Designing a minibinder for DNA polymerase III subunit chi

The target is DNA polymerase III subunit chi from Legionellales.

Target sequence: MSPIRVDFYLLASSLPESRWLVACRLIEKAYTKGHTIFVFCDNQQQAEYLDELLWTFKDDSFIPHNLQGEGPEPPPPVQIGYQKEPRGFTDILLNLSTNIPIFYTRFKRVIELVSNVEHEKEVSRLHYKKYRNKGCALHTHSIE

Starting binder sequence: SRREALFELLRFLKRERPDLYREIKILLIEFELKVDKTAERRRLRRWREQFAEAVERAEGPERRRILRRFGEALVEFLRELIRRAEEAAAAQ

Folding the sequences together gives this model.
């Protein structure tokens, strides 16, 4: 059984909106490579903001996605949630939450974003230690 | 900008016409999954440009009327683009 891969992306900008735009870019990259993605947010307001941002992110191309609990069935390849384990998603988890969801173990790969703001990095350090202690394969990247 | 105008439409519809908001999201999924042609994507881009220009020129009650009109029109427009794509595929 292969260990879960966890990728940490170090953000270059400390601007709040840049983390959301980086999330959209990562979601797009994974989708265009044929992956399915579940995105886990802290709360409903964040999930709805990202949902709207993904619809408007590009002028003439869309990333097919929904919010968990919406139709259609079967779900599109990208789904955003903030509470429950998704059904039918086992490929990529993009964790935008301050918590690690307990259902992360069902995914082949987890993506974490690391803030450029020092005090916000503490959450990422805790997540890193937790994944390491669970035997995950950890990788770190810089993203501009 | 076109992104800001579309954000405003979606937020307006979510508040004022949640039925249209939900339907549009389903249609956008269908569009992206079924429509593979550059021509149909270009038509949608032109629709967004026309919408953004109309919204930017309007204020007050007129802006609300435009948002309502274009929200309703978007449903029919997406259905037509998907239908054209399905017919083109069937002709192959």
């Amino acid at each position: 059984m292969s260990p879960i891969r966890v990728d940490f992306y170090l953000l270059a900008s400390s601007l709040p909106e840049s983390r959301w735009l980086v999330a959209c870019r990562l979601i797009e990259k994974a989708y265009t490579k044929g992956h399915t993605i579940f995105v886990f947010c802290d709360n409903q307001q964040q999930a709805e903001y990202l949902d709207e941002l993904l619809w408007t992110f590009k002028d003439d191309s869309f990333i097919p996605h929904n919010l968990q609990g919406e139709g259609p069935e079967p779900p599109p390849p990208v789904q955003i949630g903030y509470q429950k384990e998704p059904r039918g998603f086992t490929d990529i988890l993009l964790n935008l939450s301050t918590n690690i969801p307990i259902f992360y173990t069902r995914f082949k790969r987890v993506i974490e974003l690391v803030s450029n703001v020092e005090h916000e990095k503490e959450v990422s350090r805790l997540h890193y230690k937790k994944y390491r202690n669970k035997g995950c394969a950890l990788h770190t990247h810089s993203i501009e | 900008s076109r992104r800001e105008a579309l954000f405003e439409l979606l937020r307006f519809l979510k508040r004022e016409r949640p039925d249209l908001y939900r339907e549009i999201k389903i249609l956008l999924i269908e569009f992206e999954l079924k429509v593979d042609k550059t021509a149909e994507r270009r038509r949608l881009r032109r629709w967004r440009e026309q919408f953004a220009e109309a919204v930017e020129r309007a204020e007050g009650p007129e802006r609300r009327r435009i948002l309502r009109r274009f929200g309703e029109a978007l449903v029919e427009f997406l259905r037509e683009l998907i239908r054209r794509a399905e017919e083109a595929a069937a002709a192959q």

All structures and binding outcomes here are predicted from models of the target and binder together, and none is measured.

Mutant 1. Y21K/R41I/R45Y changes binder helices 2 and 3. Y21 grazes the target's D51 and E52, R41 brushes target residues D60 to F62, and R45 forms salt bridges with the target's D59 and D60. The calculation disfavors this mutant, and the starting design remains the running best. No reliable binding pose emerges. Losing a positive charge beside an acidic loop could contribute, but the three mutations cannot be judged separately.

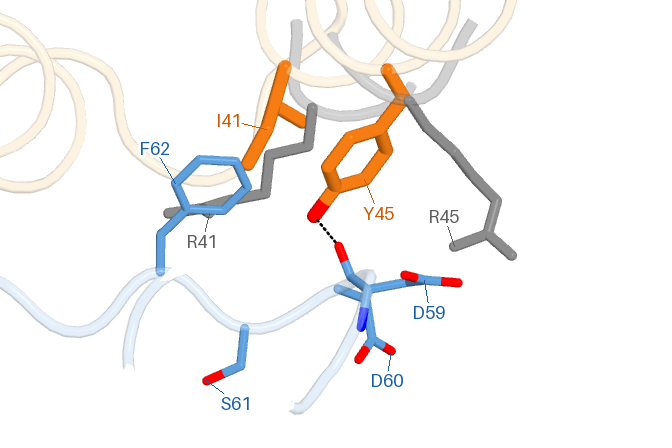
Binder mutations R45Y and R41I near target D59, D60, S61 and F62, with old side chains gray, new ones orange and target residues blue. The close-ups each come from a single predicted structure, whose polar contacts are dashed; the text goes by what most predictions agree on, which may be fewer bonds.

Mutant 2. L28S replaces a leucine in binder helix 2 that rests against the target's W55 and F62. It is disfavored, and the model cannot place the binder with confidence. Serine is small and polar, so it probably leaves these aromatic rings without the nonpolar cover that leucine supplies.

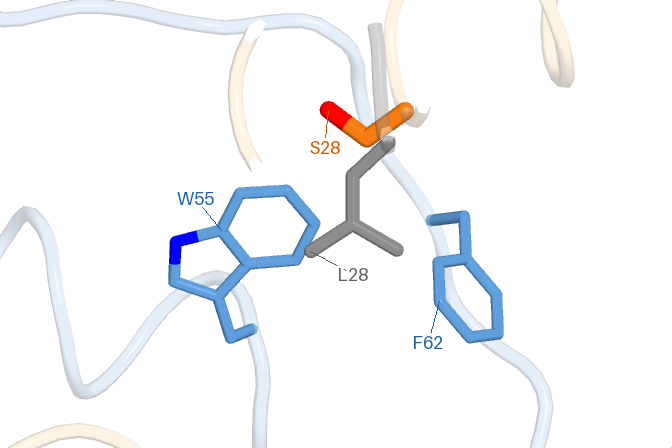
Binder mutation L28S with target W55 and F62.

Mutant 3. R48Q alters an arginine in binder helix 3 that hydrogen-bonds to the target backbone at K58 and D59. The calculation is essentially indifferent, so the running best stands. Q48 only skims the target's D59 and F62, and binder F7 loses contact with target L53. The arginine's hydrogen bonds appear dispensable in this design.

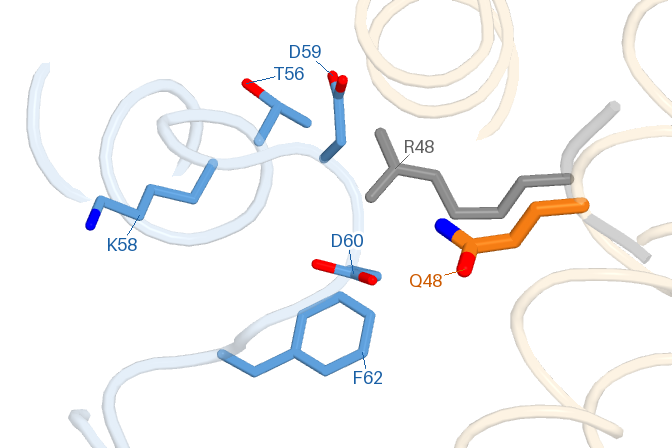
Binder mutation R48Q with target T56, K58, D59, D60 and F62.

Mutant 4. K14E reverses a charge in binder helix 1, where K14 makes salt bridges with the target's E48 and E52. The calculation disfavors the reversal and finds no dependable pose. A glutamate facing other glutamates would be expected to turn attraction into repulsion.

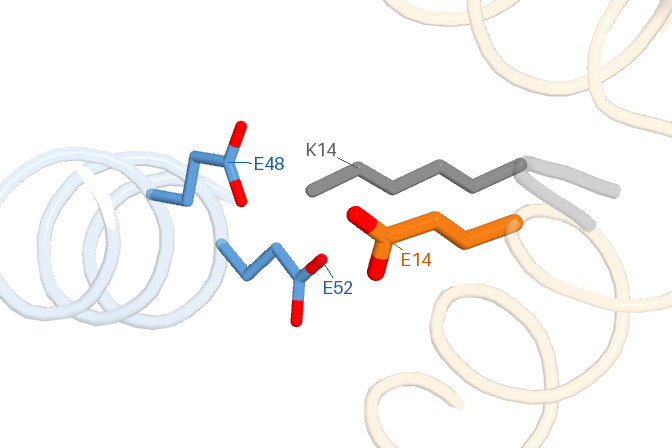
Binder mutation K14E with target E48 and E52.

Mutant 5. R45K exchanges the binder arginine paired with the target's D59 and D60 for another basic residue. The outcome hardly changes, and the mutation is not kept. K45 lies against target D60 without forming salt bridges. Those particular pairings seem unnecessary, although a positive charge near the loop may still help.

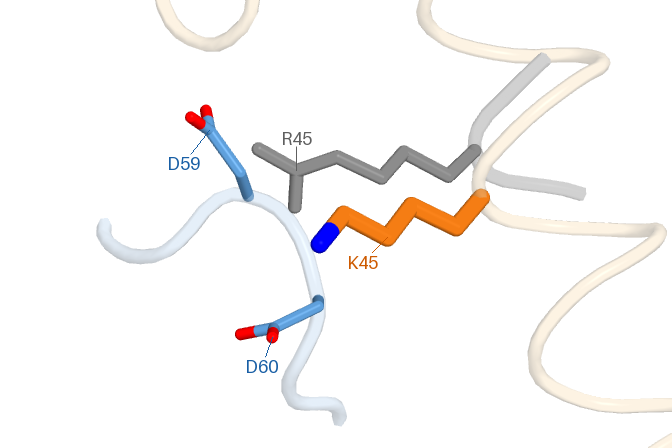
Binder mutation R45K with target D59 and D60.

Mutant 6. L10H changes a leucine in binder helix 1 that only lightly touches the target's W55 and T56. This mutant is disfavored, and its placement on the target is uncertain. Such slight contacts do not explain the result, though a polar ring may fit poorly where the binder's own helices meet.

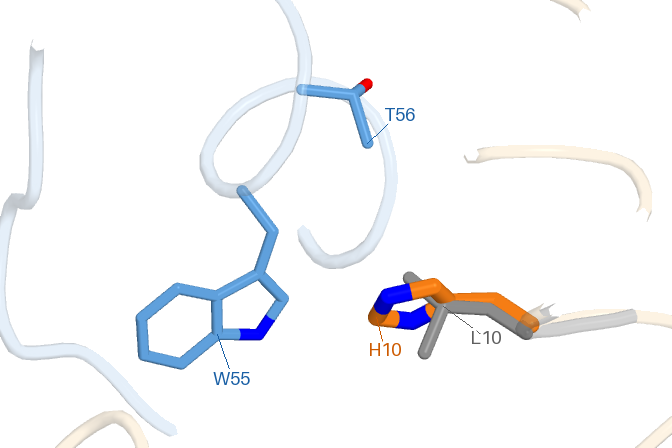
Binder mutation L10H with target W55 and T56.

Mutant 7. R3M removes a charge near the start of binder helix 1, where R3 leans on the target's T56. The calculation rates it about level with the running best, which is retained. M3 keeps the T56 contact and also reaches target F57. Methionine can plausibly stand in for the nonpolar stem of arginine, but the extra contact brings no clear gain.

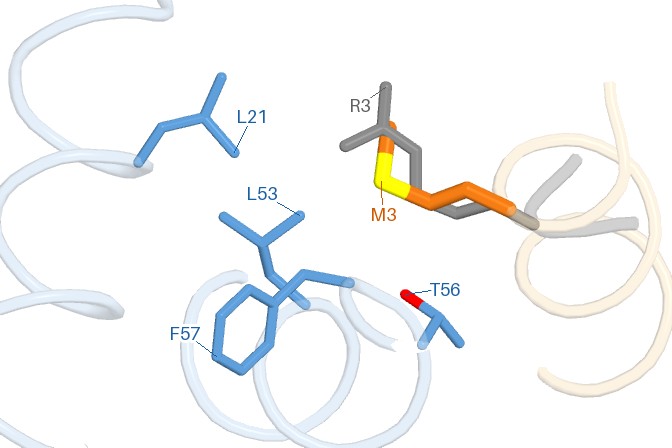
Binder mutation R3M with target L21, L53, T56 and F57.

Mutant 8. R11P puts proline into binder helix 1, replacing an arginine that forms a salt bridge with the target's E52. It is disfavored by the calculation, and no convincing complex is found. Proline lacks the backbone NH needed for helical hydrogen bonding, so a distorted helix is as plausible a cause as the missing charge.

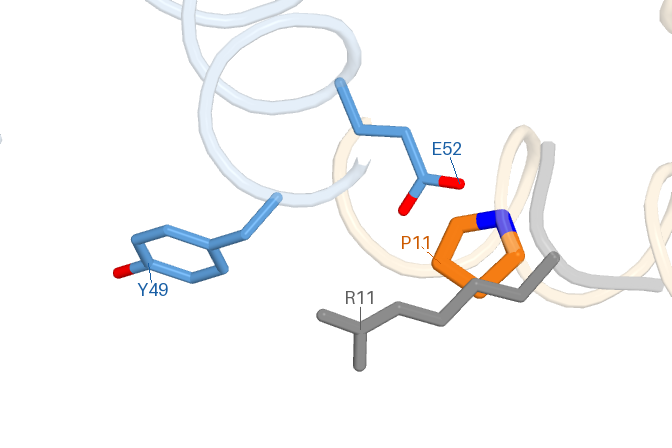
Binder mutation R11P with target Y49 and E52.

Mutant 9. K25L replaces a lysine in binder helix 2 that pairs with the target's D51 and E70 while lying against target W55. The calculation disfavors it and leaves the binding pose unresolved. Lysine seems well suited here because its carbon chain can cover the ring while its charged tip reaches the acids. Leucine offers only the nonpolar part.

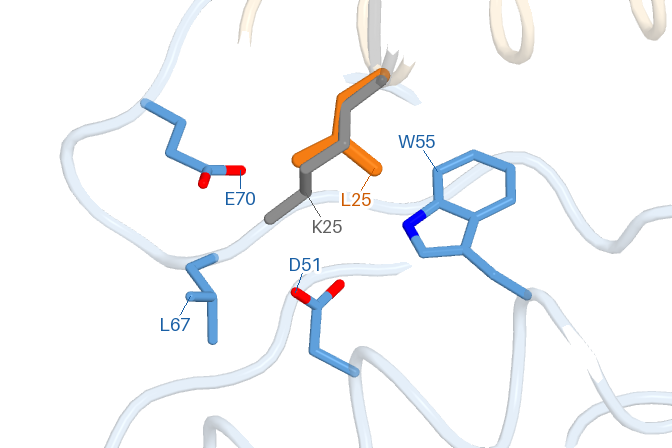
Binder mutation K25L, laid onto the earlier design's pose, with target D51, W55, L67 and E70.

Mutant 10. F7M changes a phenylalanine in binder helix 1 that sits against the target's E52, L53 and T56. The calculation favors this mutant, which becomes the running best. M7 keeps the L53 and T56 contacts and touches target Y49 in place of E52. Elsewhere, binder R48 gains a hydrogen bond to the target's T56 backbone, and binder K14 loses its salt bridge with target E52. A flexible methionine may follow this helical surface better than a rigid ring does.

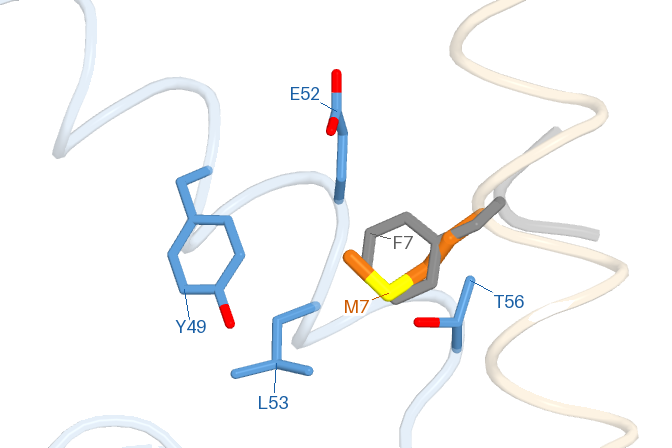
Binder mutation F7M with target Y49, E52, L53 and T56.

Mutant 11. L28S is now made in the binder carrying M7, again replacing the leucine that meets the target's W55 and F62. It is strongly disfavored, with no trustworthy pose. The same direction of change in both backgrounds supports the inference that this position needs nonpolar bulk.

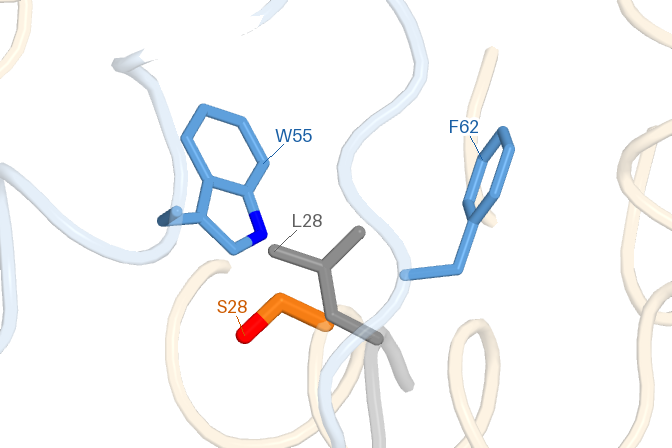
Binder mutation L28S in the M7 background, with target W55 and F62.

Mutant 12. K14L substitutes a nonpolar residue for the binder lysine, which in the running best pairs with the target's E48. The calculation strongly disfavors it and cannot settle on a binding arrangement. Leucine introduces no negative charge, so repulsion cannot be the whole story at position 14. The positive charge itself appears to matter.

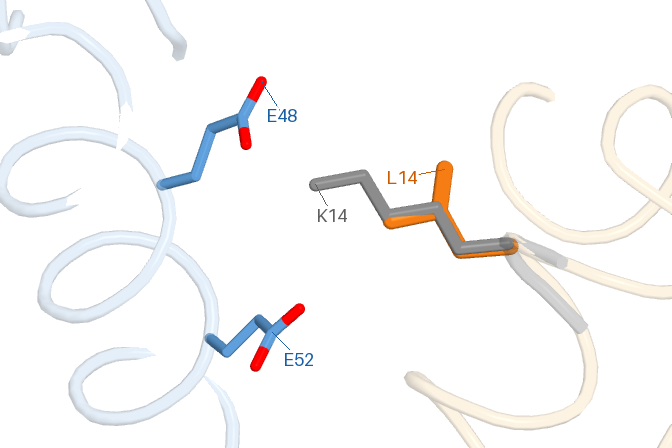
Binder mutation K14L with target E48 and E52.

Mutant 13. I29T/E32L/R64E combines two mutations in binder helix 2 with one in helix 4. I29 touches the target's W55, P72 and P76. E32 hydrogen-bonds to the target's F62 backbone and lies against F62 and P64, while binder R64 has no lasting target contact. The combination is favored, and all three mutations enter the running best. T29 keeps the proline contacts and hydrogen-bonds to the target's H65 backbone, L32 covers target W55, F62 and P64, and E64 stays off the interface. Binder R3 gains contact with target D59 and binder L6 with target W55. Meanwhile, binder R11 loses its salt bridge, and binder L28 and F31 leave target F62. A hydroxyl facing the backbone and a leucine on a hydrophobic patch both make chemical sense, but no single mutation can be credited.

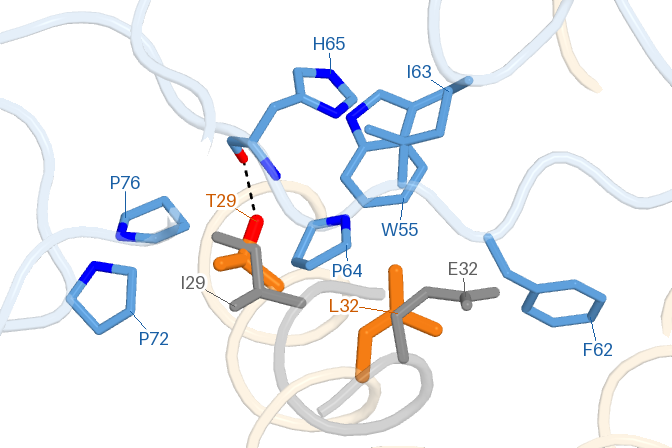
Binder mutations I29T and E32L with target W55, F62, I63, P64, H65, P72 and P76.

Mutant 14. K14A/T29N/L33F changes binder helices 1 and 2. K14 here pairs with the target's E48 and E52, T29 bonds to the target's H65 backbone and touches P72 and P76, and L33 rests on target P64 and P76. This mutant is heavily disfavored, and the model gives it no secure placement. Losing the charge at position 14 fits the earlier results, but either of the other mutations could contribute.

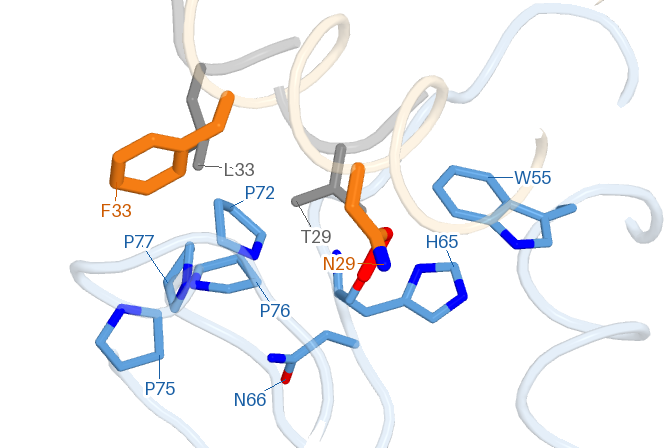
Binder mutations T29N and L33F with target W55, H65, N66, P72, P75, P76 and P77.

Mutant 15. L33F alone enlarges the binder residue that meets the target's P64 and P76. The calculation disfavors it by a wide margin. F33 leaves P64 and lies against target P74, P76 and P77. Binder M7 and L10 gain contact with target E52, and binder R41 bonds to the target's F62 backbone, but binder R3 loses target D59 and binder E30 loses target P72. The larger ring may shift the binder out of its preferred fit. This mutation could also account for much of the previous result.

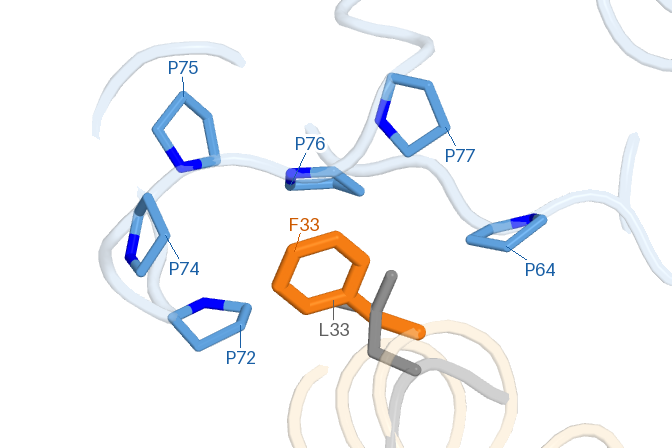
Binder mutation L33F with target P64, P72, P74, P75, P76 and P77.

Mutant 16. Y21S shortens a tyrosine in binder helix 2 that now both rests against and hydrogen-bonds to the target's E52. It is strongly disfavored. S21 makes no persistent target contact. Binder M7 and R11 pick up contacts with E52, while binder R3 no longer lies against target D59, nor binder L6 against target W55. Serine retains a hydroxyl but probably lacks the reach and surface that the ring provides.

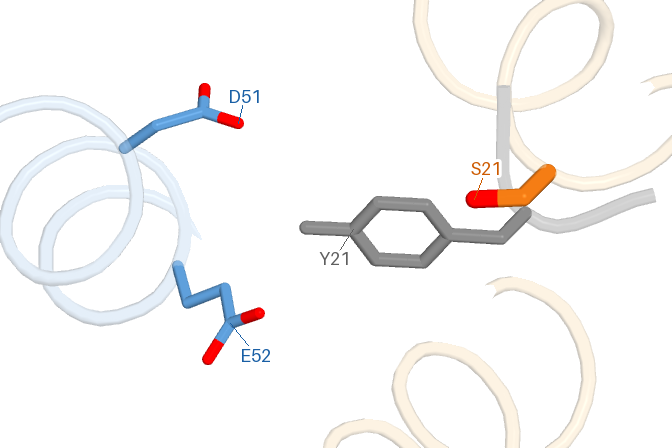
Binder mutation Y21S with target D51 and E52.

Mutant 17. K14R puts arginine in place of the binder lysine that pairs with the target's E48 and E52. The calculation favors the exchange, and it is carried into the running best. R14 forms a salt bridge with E52 alone, and binder L10 comes to rest against that same glutamate. Arginine preserves the charge that glutamate, leucine and alanine do not supply, and its broad guanidinium group may engage the carboxylate better than lysine does.

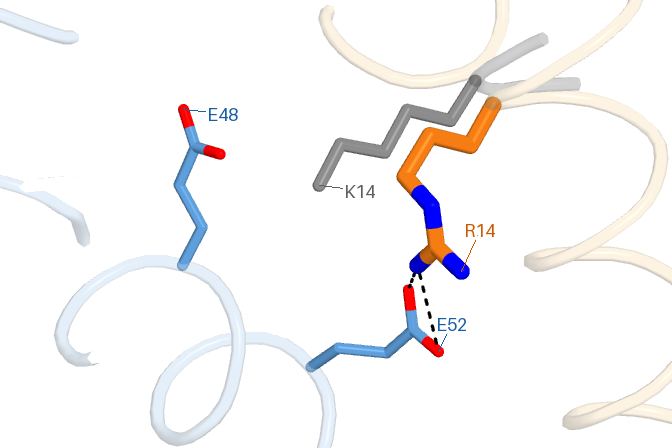
Binder mutation K14R with target E48 and E52.

Mutant 18. W47F reduces the size of an aromatic residue in binder helix 3 that has no sustained contact with the target. This mutant is favored and becomes the running best. F47 also stays clear of the target, so interface contacts do not explain the gain. Better packing within the binder is one possibility.

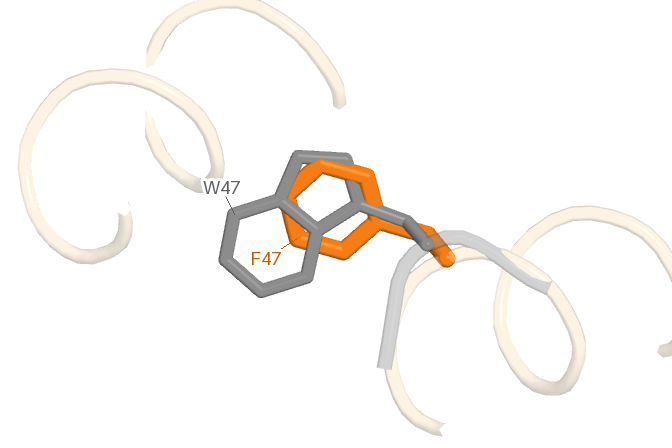
Binder mutation W47F, with no target residue close enough to be drawn.

The best design overall is mutant 18, which carries F7M/K14R/I29T/E32L/W47F/R64E. The calculation favors it strongly over the starting design and predicts its interface with confidence.

Final binder sequence: SRREALMELLRFLRRERPDLYREIKILLTEFLLKVDKTAERRRLRRFREQFAEAVERAEGPERERILRRFGEALVEFLRELIRRAEEAAAAQ

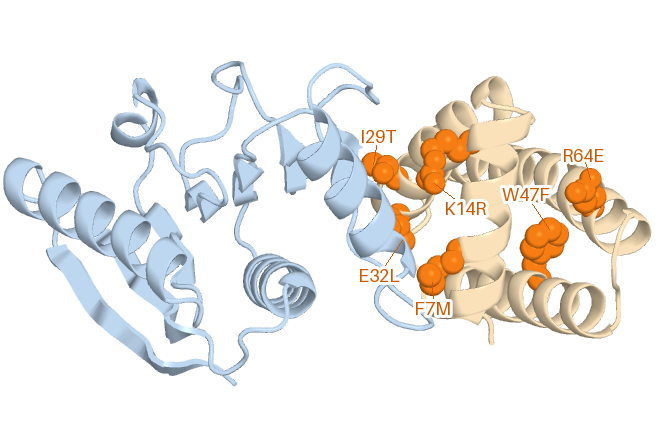
The whole final complex, with the target pale blue, the binder pale orange and side chains that differ from the start as orange spheres.

Against this target, the predictions favor nonpolar side chains on the patch around W55, T56, F62 and P64, together with positive charges facing the nearby acids. Leucine at binder position 28 covers target W55, leucine at 33 fits target P64 and P76, and methionine is preferred to phenylalanine at 7. Binder position 10 does better with leucine than histidine. Threonine at 29 and leucine at 32 suit the target's H65 backbone and aromatic patch, although they are supported only jointly with R64E. Away from the interface, phenylalanine is preferred to tryptophan at binder position 47.

For the acidic sites, the predictions favor a basic residue at binder position 14, preferably arginine, and tyrosine at 21, both facing target E52. Lysine at binder position 25 reaches target D51 and E70. Binder positions 3, 45 and 48, near the target's loop from F57 to D60, appear more forgiving, since they accept methionine, lysine and glutamine respectively in the starting design. The changes to avoid in the binder are loss of positive charge at 14 or 25, a small polar residue at 21 or 28, a bulky ring at 33 and proline within helix 1.